# A nanobody on the helical face of a bacterial four-helix bundle

The surface this nanobody covers on its target, a bacterial four-helix bundle protein, is a mostly hydrophobic stretch of neighbouring helices, edged by charged side chains and short loop segments. All structures and binding outcomes described here come from computation, and none is measured.

Target sequence: MNKVGYKKLIVWKKADELAYGAYRATKAFPKEEIYGLTSQLRRAVLSIPTNIAEGYGRQGKKELKYHINIALGSLAEVRYLLDFSLRFALGSY

Starting nanobody: QVQLQESGGGLVQAGGSLRLSCAASGSISDDDILGWYRQAPGKLRELVAAIWLGLIRVYADSVKGRFTISRDNAKNTVYLQMNSLKAEDTAVYYCNALEAKDKKLRGYWGQGTQVTVSS

In silico complex, binder last:
């Protein structure tokens, strides 16, 4: 019996890798960002694999699509936060 | 210690393609953000594209769908594939890295490579 079928999905594996990598990388971020950029990035990246797993576990095409759309929204949020971080840290140009 | 070396710039006709390369020193890893900025005459530098963790890619709205950033981890090299080039893409393109280390974010820049798009 497959107990964790969503873990076989390539998209979930990549989302899980992203979340781990983001947590590792943000450990090196400035301390003043703990409750700012760091927390927002970590929340958004965790939402991606969480929603993929939840959508898969709810059994149904509409439920899966709904949660995948939430995961895509979280990915867009990650992209915005990275863009902001780059402009803020390198933006004196 | 950190060095970024660009190549691939040049003159190209509108609608054409170019591929920029940036070799990063071995101290830069996937945890760091690598990317490209550009500066046209009389304008401020602007972000073009960036890649993080091998999975997250960010693009400026003006280049989305035409430019693709990618990374070869074995060579520690980031690429910018520029398709459907327009005159507005004419600029000096700078490779950049944002290193997160020891509770600091540090920026590094390459020397720049000229891209000129003629009509």
């Amino acid at each position: 019996m497959n107990k964790v079928g969503y873990k076989k999905l390539i998209v979930w594996k990549k989302a899980d890798e992203l979340a781990y990598g983001a947590y590792r990388a943000t450990k090196a971020f400035p301390k003043e960002e703990i409750y700012g950029l760091t927390s927002q990035l970590r929340r958004a990246v965790l939402s991606i694999p969480t929603n993929i797993a939840e959508g898969y576990g709810r059994q149904g095409k509409k439920e899966l699509k709904y949660h995948i759309n939430i995961a895509l929204g979280s990915l867009a949020e990650v992209r915005y936060l990275l863009d902001f971080s780059l402009r803020f840290a390198l933006g004196s140009y | 210690q950190v060095q970024l070396q660009e190549s691939g710039g040049g003159l190209v006709q509108a609608g054409g393609s170019l591929r920029l390369s940036c070799a990063a020193s071995g101290s830069i890893s996937d945890d760091d953000i690598l990317g490209w900025y550009r500066q046209a005459p009389g304008k401020l530098r602007e972000l073009v594209a960036a890649i993080w963790l091998g999975l997250i890619r960010v693009y400026a709205d003006s280049v989305k769908g035409r430019f693709t950033i990618s990374r070869d981890n074995a060579k520690n090299t980031v690429y910018l594939q520029m398709n459907s080039l327009k005159a507005e893409d004419t600029a000096v393109y700078y490779c950049n890295a944002l290193e997160a280390k020891d509770k600091k974010l540090r920026g590094y820049w390459g020397q720049g490579t000229q891209v000129t798009v003629s009509s």

Residues are numbered sequentially along each chain, without an antibody numbering scheme. At the start, the binder's CDR1 lies against target Arg24, Ala25, Leu82 and Leu86. CDR2 covers a patch that includes target Leu18, Ala22, Leu41 and Val78, while CDR3 reaches target Lys27 to Pro30 and also Leu90.

Every mutation is in the binder. Each mutant is built from and compared with the baseline, meaning the best design so far.

## CDR1, CDR2 and the helical face

The mutant D31Y, I56W, K101W has far lower predicted affinity than the baseline. It yields no reliable bound structure, so only the old contacts can be read. Binder Asp31 forms a salt bridge with target Arg24, Ile56 fits against target Leu18, Val78 and Leu82, and Lys101 grazes target Ala28. Lost charge pairing or crowding by the new rings could each be responsible.

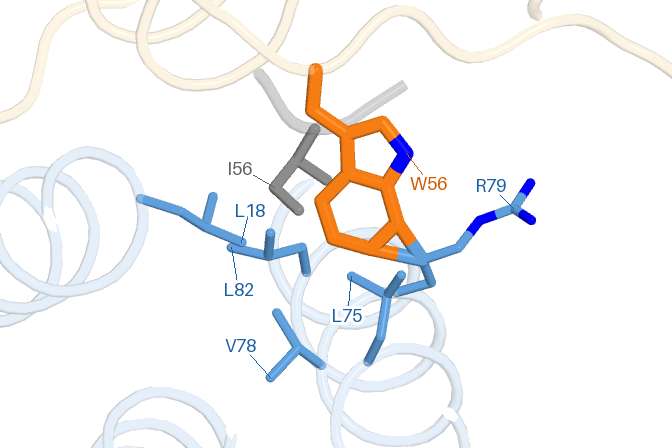
I56W near target Leu18, Val78 and Leu82, with the old side chain gray, the new one orange and target residues blue. Throughout, dashed lines are the polar contacts of just the one model drawn; the text goes by what most predictions agree on, which may be fewer bonds.

Where W52V, K103T and K104M are made, predicted affinity falls steeply, and the model settles on no clear complex. Binder Trp52 spans target Ala22, Ala25, Leu41 and Leu82, an area valine is probably too small to cover. Both lysines hydrogen-bond to the target backbone at Lys27 or Ala28, so their replacement may also contribute.

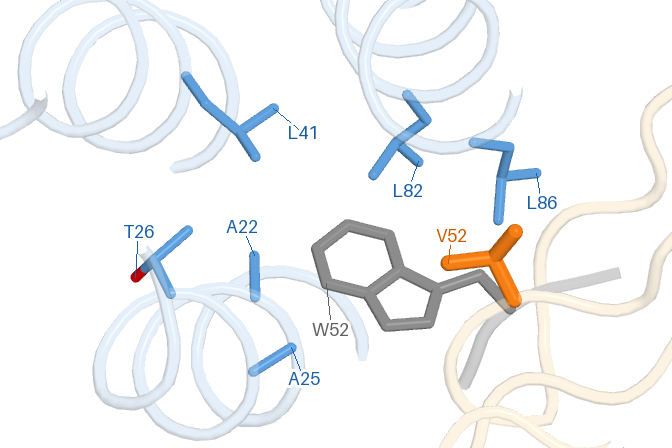
W52V among target Ala22, Ala25, Leu41 and Leu82.

With I33V and L53Y in place, binding is predicted to be much weaker, with no dependable placement. Valine shortens the side chain resting on target Leu82 and Leu86. Binder Leu53 lies on target Leu18, Gly21 and Ala22, close to the helix backbone, where tyrosine may not fit.

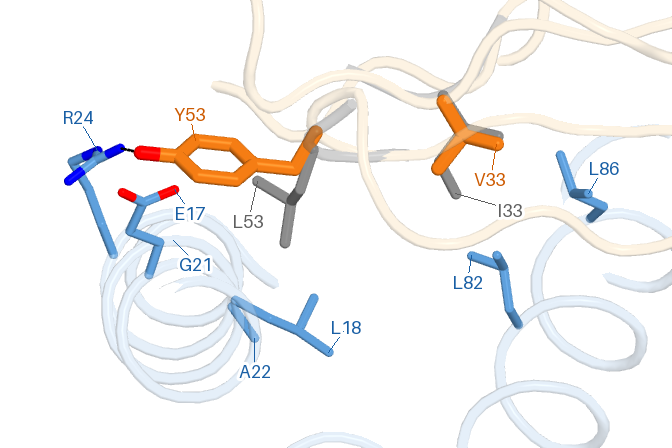
L53Y and I33V with target Leu18, Gly21, Ala22, Leu82 and Leu86.

The mutant L55F, L98V has predicted affinity similar to the baseline's. Binder Phe55 keeps leucine's contact with target Leu18 but loses Glu17. Val98 only brushes target Leu86, whereas leucine rests on both Leu86 and Ala89. These contacts appear dispensable in this design.

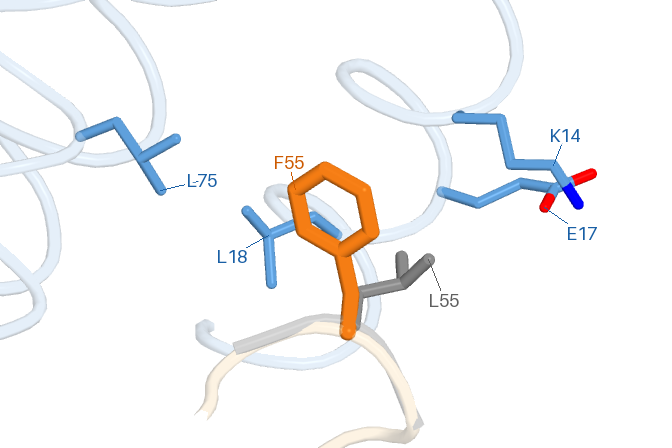
L55F beside target Glu17 and Leu18.

Where L53R, R57K and L98S are made, predicted affinity drops sharply and no convincing complex forms. Arginine brings a charge to the nonpolar site around target Leu18 and Ala22, and serine removes the hydrophobic side chain facing target Leu86. Both are plausible costs. Binder Arg57 bonds to target Arg79 through its backbone, which lysine could in principle also do.

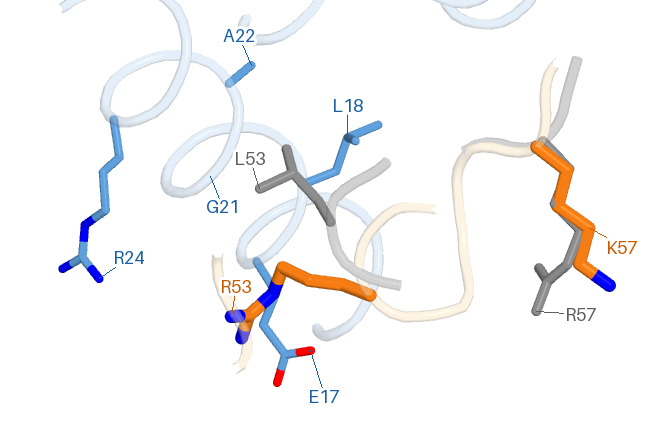
L53R and R57K, shown with target Leu18, Gly21 and Ala22.

With L55P and N96S in place, predicted binding is about the same as the baseline's. Binder Pro55 still meets target Leu18, while Ser96 keeps only a trace of asparagine's contact with target Leu90. Binder Tyr37 gains a hydrogen bond to the backbone of target Asp83 and contact with Arg87, and Trp52 reaches target Thr26. However, binder Leu53 leaves target Leu18 and Ile56 leaves Val78, so gains and losses may cancel.

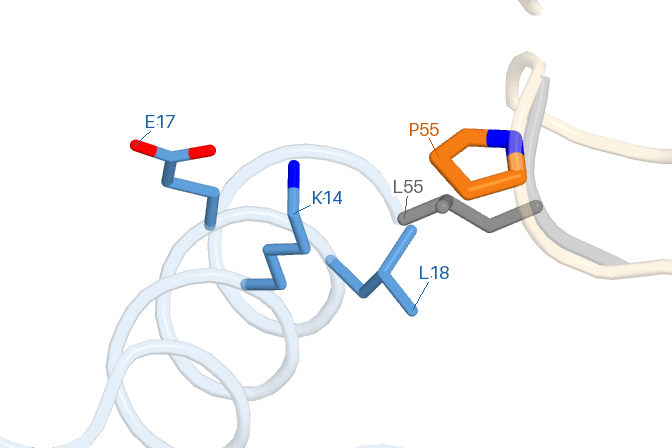
L55P beside target Glu17 and Leu18.

## CDR3 and the target loop at Phe29

The mutant L55V, L105I has higher predicted affinity and becomes the baseline. Binder Val55 only skims target Leu18, and Ile105 keeps target Pro30 while giving up Phe29. Both mutated residues thus touch less than before, which does not explain the gain. Binder Trp52 adds target Thr26, but that contact also appears in the preceding mutant with no net benefit.

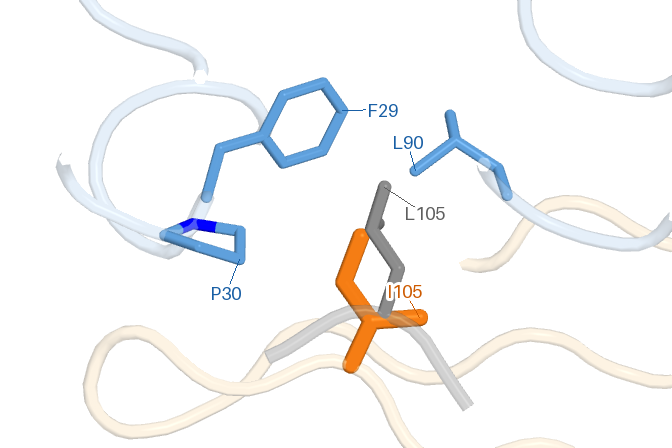
L105I near target Phe29, Pro30 and Leu90.

Where I56T and K104R are made, predicted affinity falls a long way, leaving no trustworthy structure. Threonine puts a hydroxyl where binder Ile56 meets target Leu18 and Val78. Lys104 by now only grazes target Ala28 and Pro30, and arginine keeps its charge, so position 56 is the likelier cause, though it is not isolated.

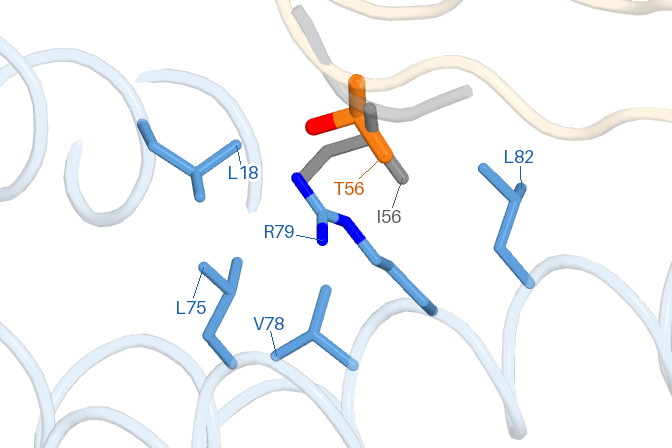
I56T facing target Leu18, Val78 and Leu82.

With A100P, K103D and I105L in place, binding is predicted to be stronger, and all three are carried into the new baseline. Binder Pro100 sits on target Ala25, where alanine met Ala28 and Phe29. Asp103 lacks lysine's hydrogen bonds to the backbone of target Lys27 and Ala28. The restored Leu105 trades target Pro30 for Ala28, Phe29, Leu90 and Tyr93, and binder Ile33 gains target Phe29.

Because the starting design also has Leu105, its wider reach probably depends on its surroundings. Proline may hold CDR3 in a shape that seats the leucine better, but no mutation can be credited alone.

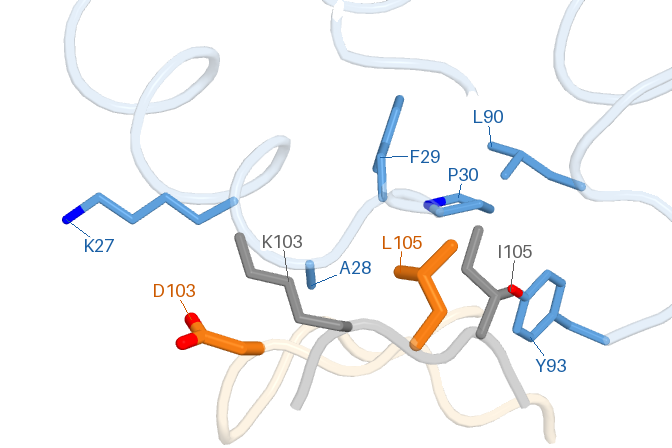
I105L and K103D with target Lys27, Ala28, Phe29, Leu90 and Tyr93.

The mutant D31Y, P100V has far lower predicted affinity and no well-defined binding position. It removes both the salt bridge to target Arg24 and the proline resting on target Ala25. This is the second steep loss involving D31Y, which suggests the salt bridge matters, although other mutations accompany it both times.

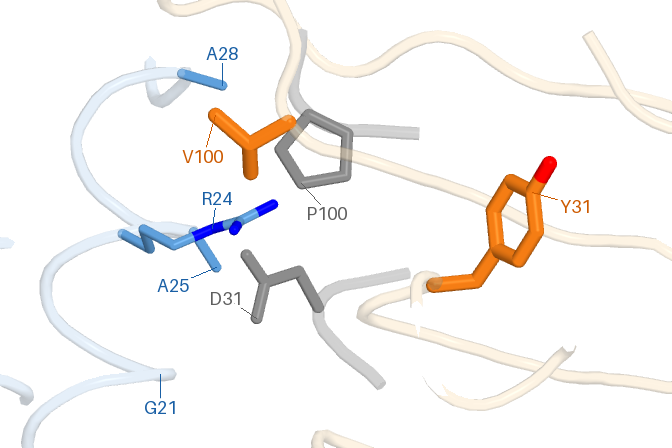
P100V and D31Y near target Arg24, Ala25 and Ala28.

## The patch around target Leu90 and Tyr93

Where L98V and D102N are made, predicted affinity declines. Binder Leu98 lies against target Tyr93 in this baseline, and valine makes no lasting contact. Asn102 gains just a light touch on target Ala28. Binder Pro100 shifts from target Ala25 to Ala28 and Phe29, Leu105 swaps Ala28 for Pro30, and Ile33 loses Phe29. The earlier mutant containing L98V holds level, so leucine's length may matter more now that it faces Tyr93.

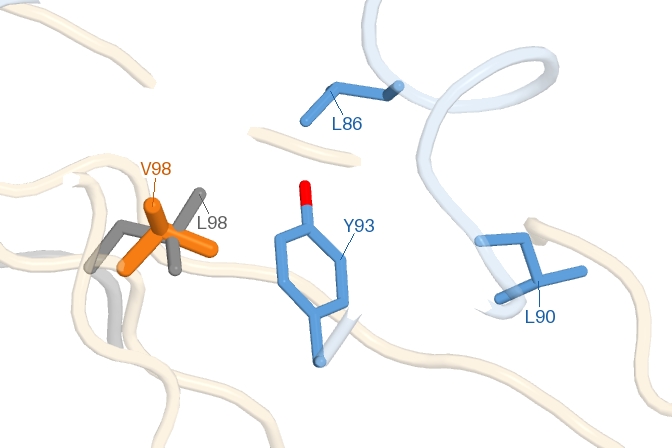
L98V near target Leu86, Leu90 and Tyr93.

With D30N and G107S in place, predicted binding is essentially unchanged. Binder position 30 stays clear of the target with either side chain, and Ser107 loses only glycine's faint contact with target Tyr93. Binder Trp52 also releases target Thr26, another hint that this contact counts for little.

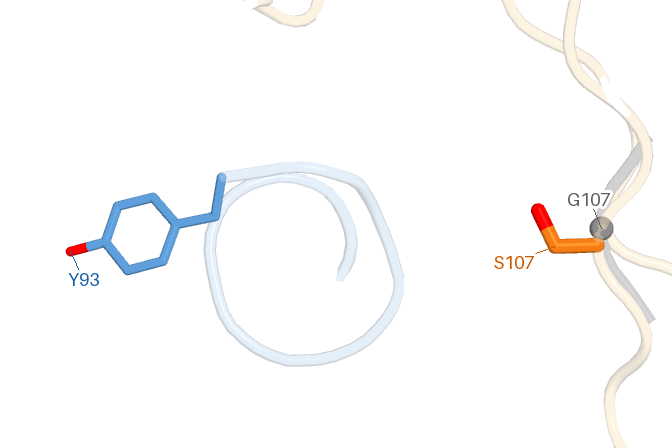
G107S beside target Tyr93.

The mutant D103N, L105A has far lower predicted affinity than the baseline. Alanine retains only a glancing contact with target Tyr93 from the whole patch that binder Leu105 covers. Asn103 loses aspartate's marginal contacts, binder Ile33 leaves target Phe29, and Trp52 leaves Thr26. The vacated hydrophobic site is the most likely explanation.

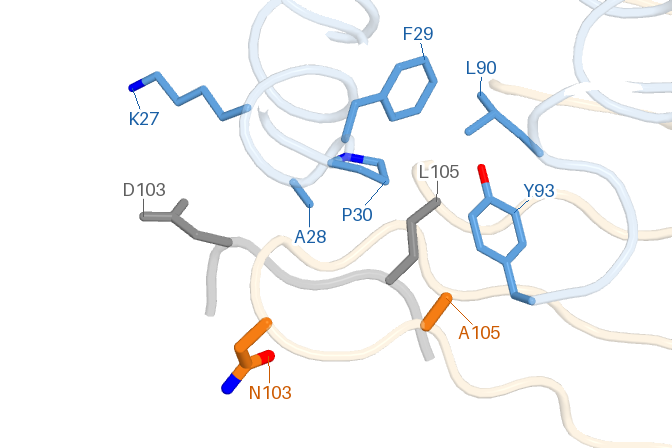
L105A and D103N with target Ala28, Phe29, Leu90 and Tyr93.

Where I33V, R57L and D102N are made, predicted affinity slides far below the baseline's. Binder Val33 keeps target Leu82 and Leu86 but no longer reaches Phe29, and Leu105 loses target Ala28. Position 57 still skims target Arg79, and 102 remains out of contact. Isoleucine's extra carbon may help complete the cluster around Phe29, but these modest changes do not fully explain so large a loss.

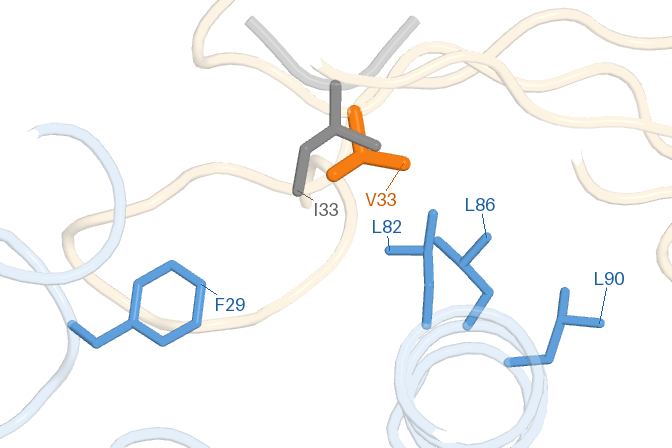
I33V near target Phe29, Leu82 and Leu86.

With L98H and G107D in place, binding is predicted to be much weaker. Binder His98 contacts target Leu90 in place of Tyr93, and Asp107 forms a hydrogen bond to target Ser92. The new bond evidently does not compensate, perhaps because polar groups are costly to bury beside this hydrophobic patch.

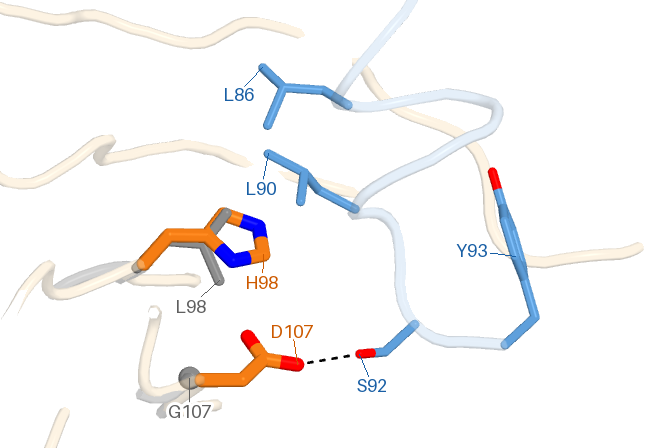
L98H and G107D with target Leu90, Ser92 and Tyr93.

The mutant L98A, P100T, L105Y has far lower predicted affinity. Neither binder Ala98 nor Tyr105 holds a contact with the target, and Thr100 sits on target Ala28 instead of Ala25. Alanine is probably too short to reach target Tyr93, while tyrosine may be too bulky for the site Leu105 fills.

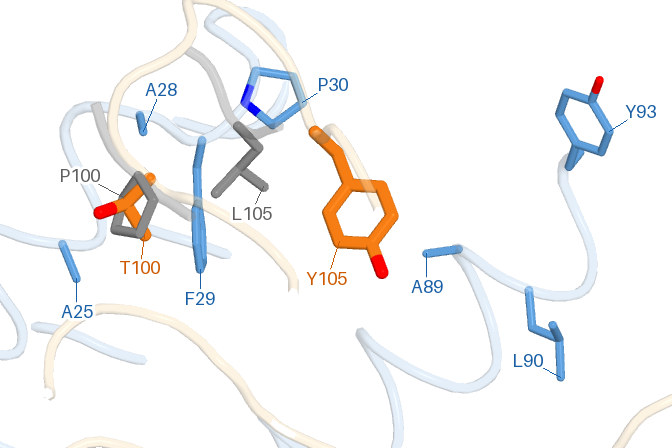
L105Y and P100T near target Ala25, Ala28, Phe29 and Tyr93.

Where R57K, L105T and G107Y are made, predicted affinity drops heavily. Binder Lys57 grazes target Arg79 just as arginine does, but Thr105 abandons leucine's patch and merely brushes target Pro30. Binder Tyr107 gains target Ala89, and Pro100 gains Phe29 as Ile33 loses it. These additions apparently cannot offset a short, polar residue at 105.

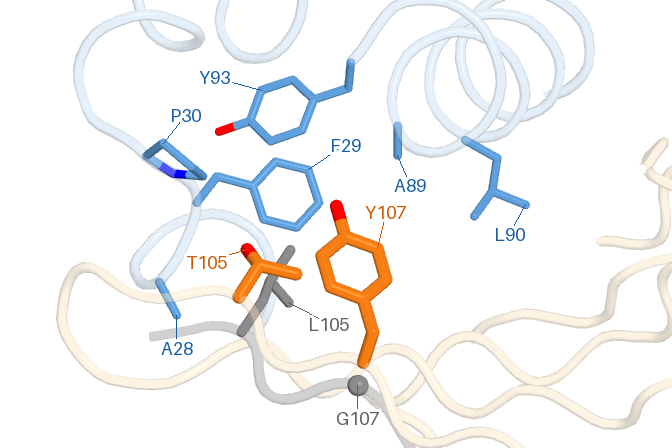
L105T and G107Y with target Phe29, Pro30, Ala89 and Tyr93.

With K104Y and L105I in place, binding is predicted to be far weaker, and the bound arrangement is uncertain. Binder Lys104 has little contact beyond a touch on target Ala28, though tyrosine could disturb the loop. Ile105 belongs to an earlier baseline, so any cost from it presumably depends on context: its branching near the backbone may not suit the site between target Phe29 and Tyr93.

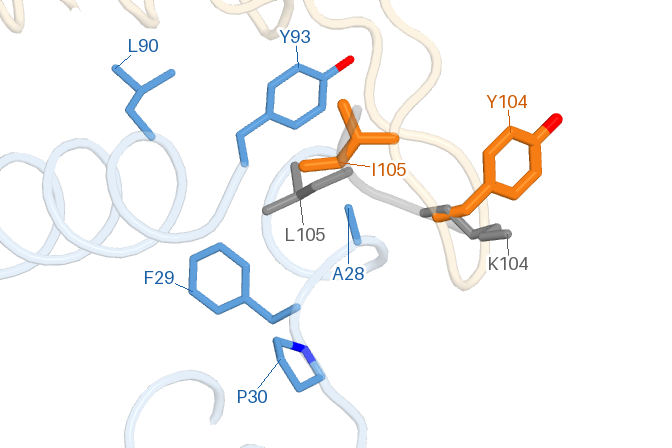
L105I and K104Y near target Ala28, Phe29, Leu90 and Tyr93.

The mutant I33P, L98Y has far lower predicted affinity and no credible docked structure. Proline replaces the side chain linking target Phe29, Leu82 and Leu86 and may distort CDR1. Tyrosine adds bulk where binder Leu98 meets target Tyr93. Either could account for the loss.

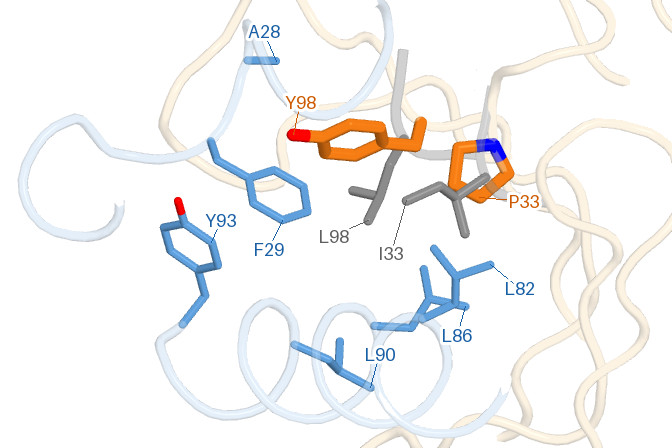
I33P and L98Y with target Phe29, Leu82, Leu86 and Tyr93.

## The whole interface

The best design carries L55V, A100P and K103D, with position 105 back at its original leucine. Its predicted binding is far stronger than the starting nanobody's, although confidence in the modelled interface is only moderate.

Final nanobody: QVQLQESGGGLVQAGGSLRLSCAASGSISDDDILGWYRQAPGKLRELVAAIWLGVIRVYADSVKGRFTISRDNAKNTVYLQMNSLKAEDTAVYYCNALEPKDDKLRGYWGQGTQVTVSS

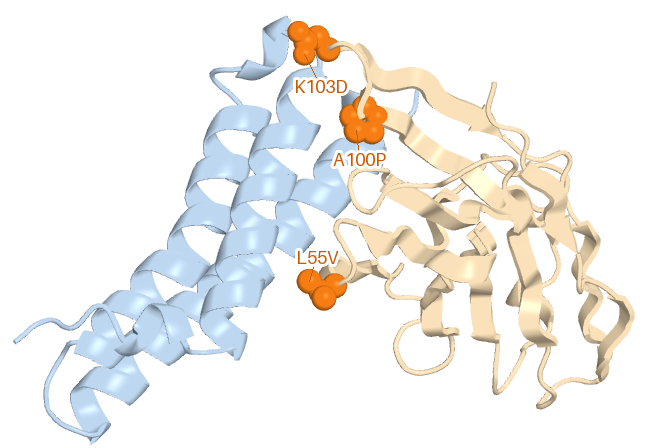
The final complex, with the target pale blue, the binder pale orange and side chains that differ from the start as orange spheres.

The predictions favor closely fitted hydrophobic side chains across this face, with the caution that every mutant combines mutations. In CDR2, that means a large aromatic at 52 over target Ala22, Ala25, Leu41 and Leu82, with aliphatic Leu53 and Ile56 around target Leu18. In CDR1, it means isoleucine at 33 reaching target Phe29, Leu82 and Leu86, along with an acidic residue at 31 opposite target Arg24.

In CDR3, they favor leucine at 105 among target Ala28, Phe29, Leu90 and Tyr93, in a loop carrying Pro100 and Asp103, with Leu98 also against Tyr93. Binder Val58, Leu47 and Trp109 add contacts along target Arg79 to Tyr93, but their importance is untested.

Position 55 accepts varied nonpolar residues, and small polar substitutions at 30, 96 and 107 appear tolerable. The predictions argue against shrinking the side chains at 33, 52 and 105, placing bulky rings or polar groups at 53, 56, 98 and 105, or giving up hydrophobic packing for a hydrogen bond at the rim.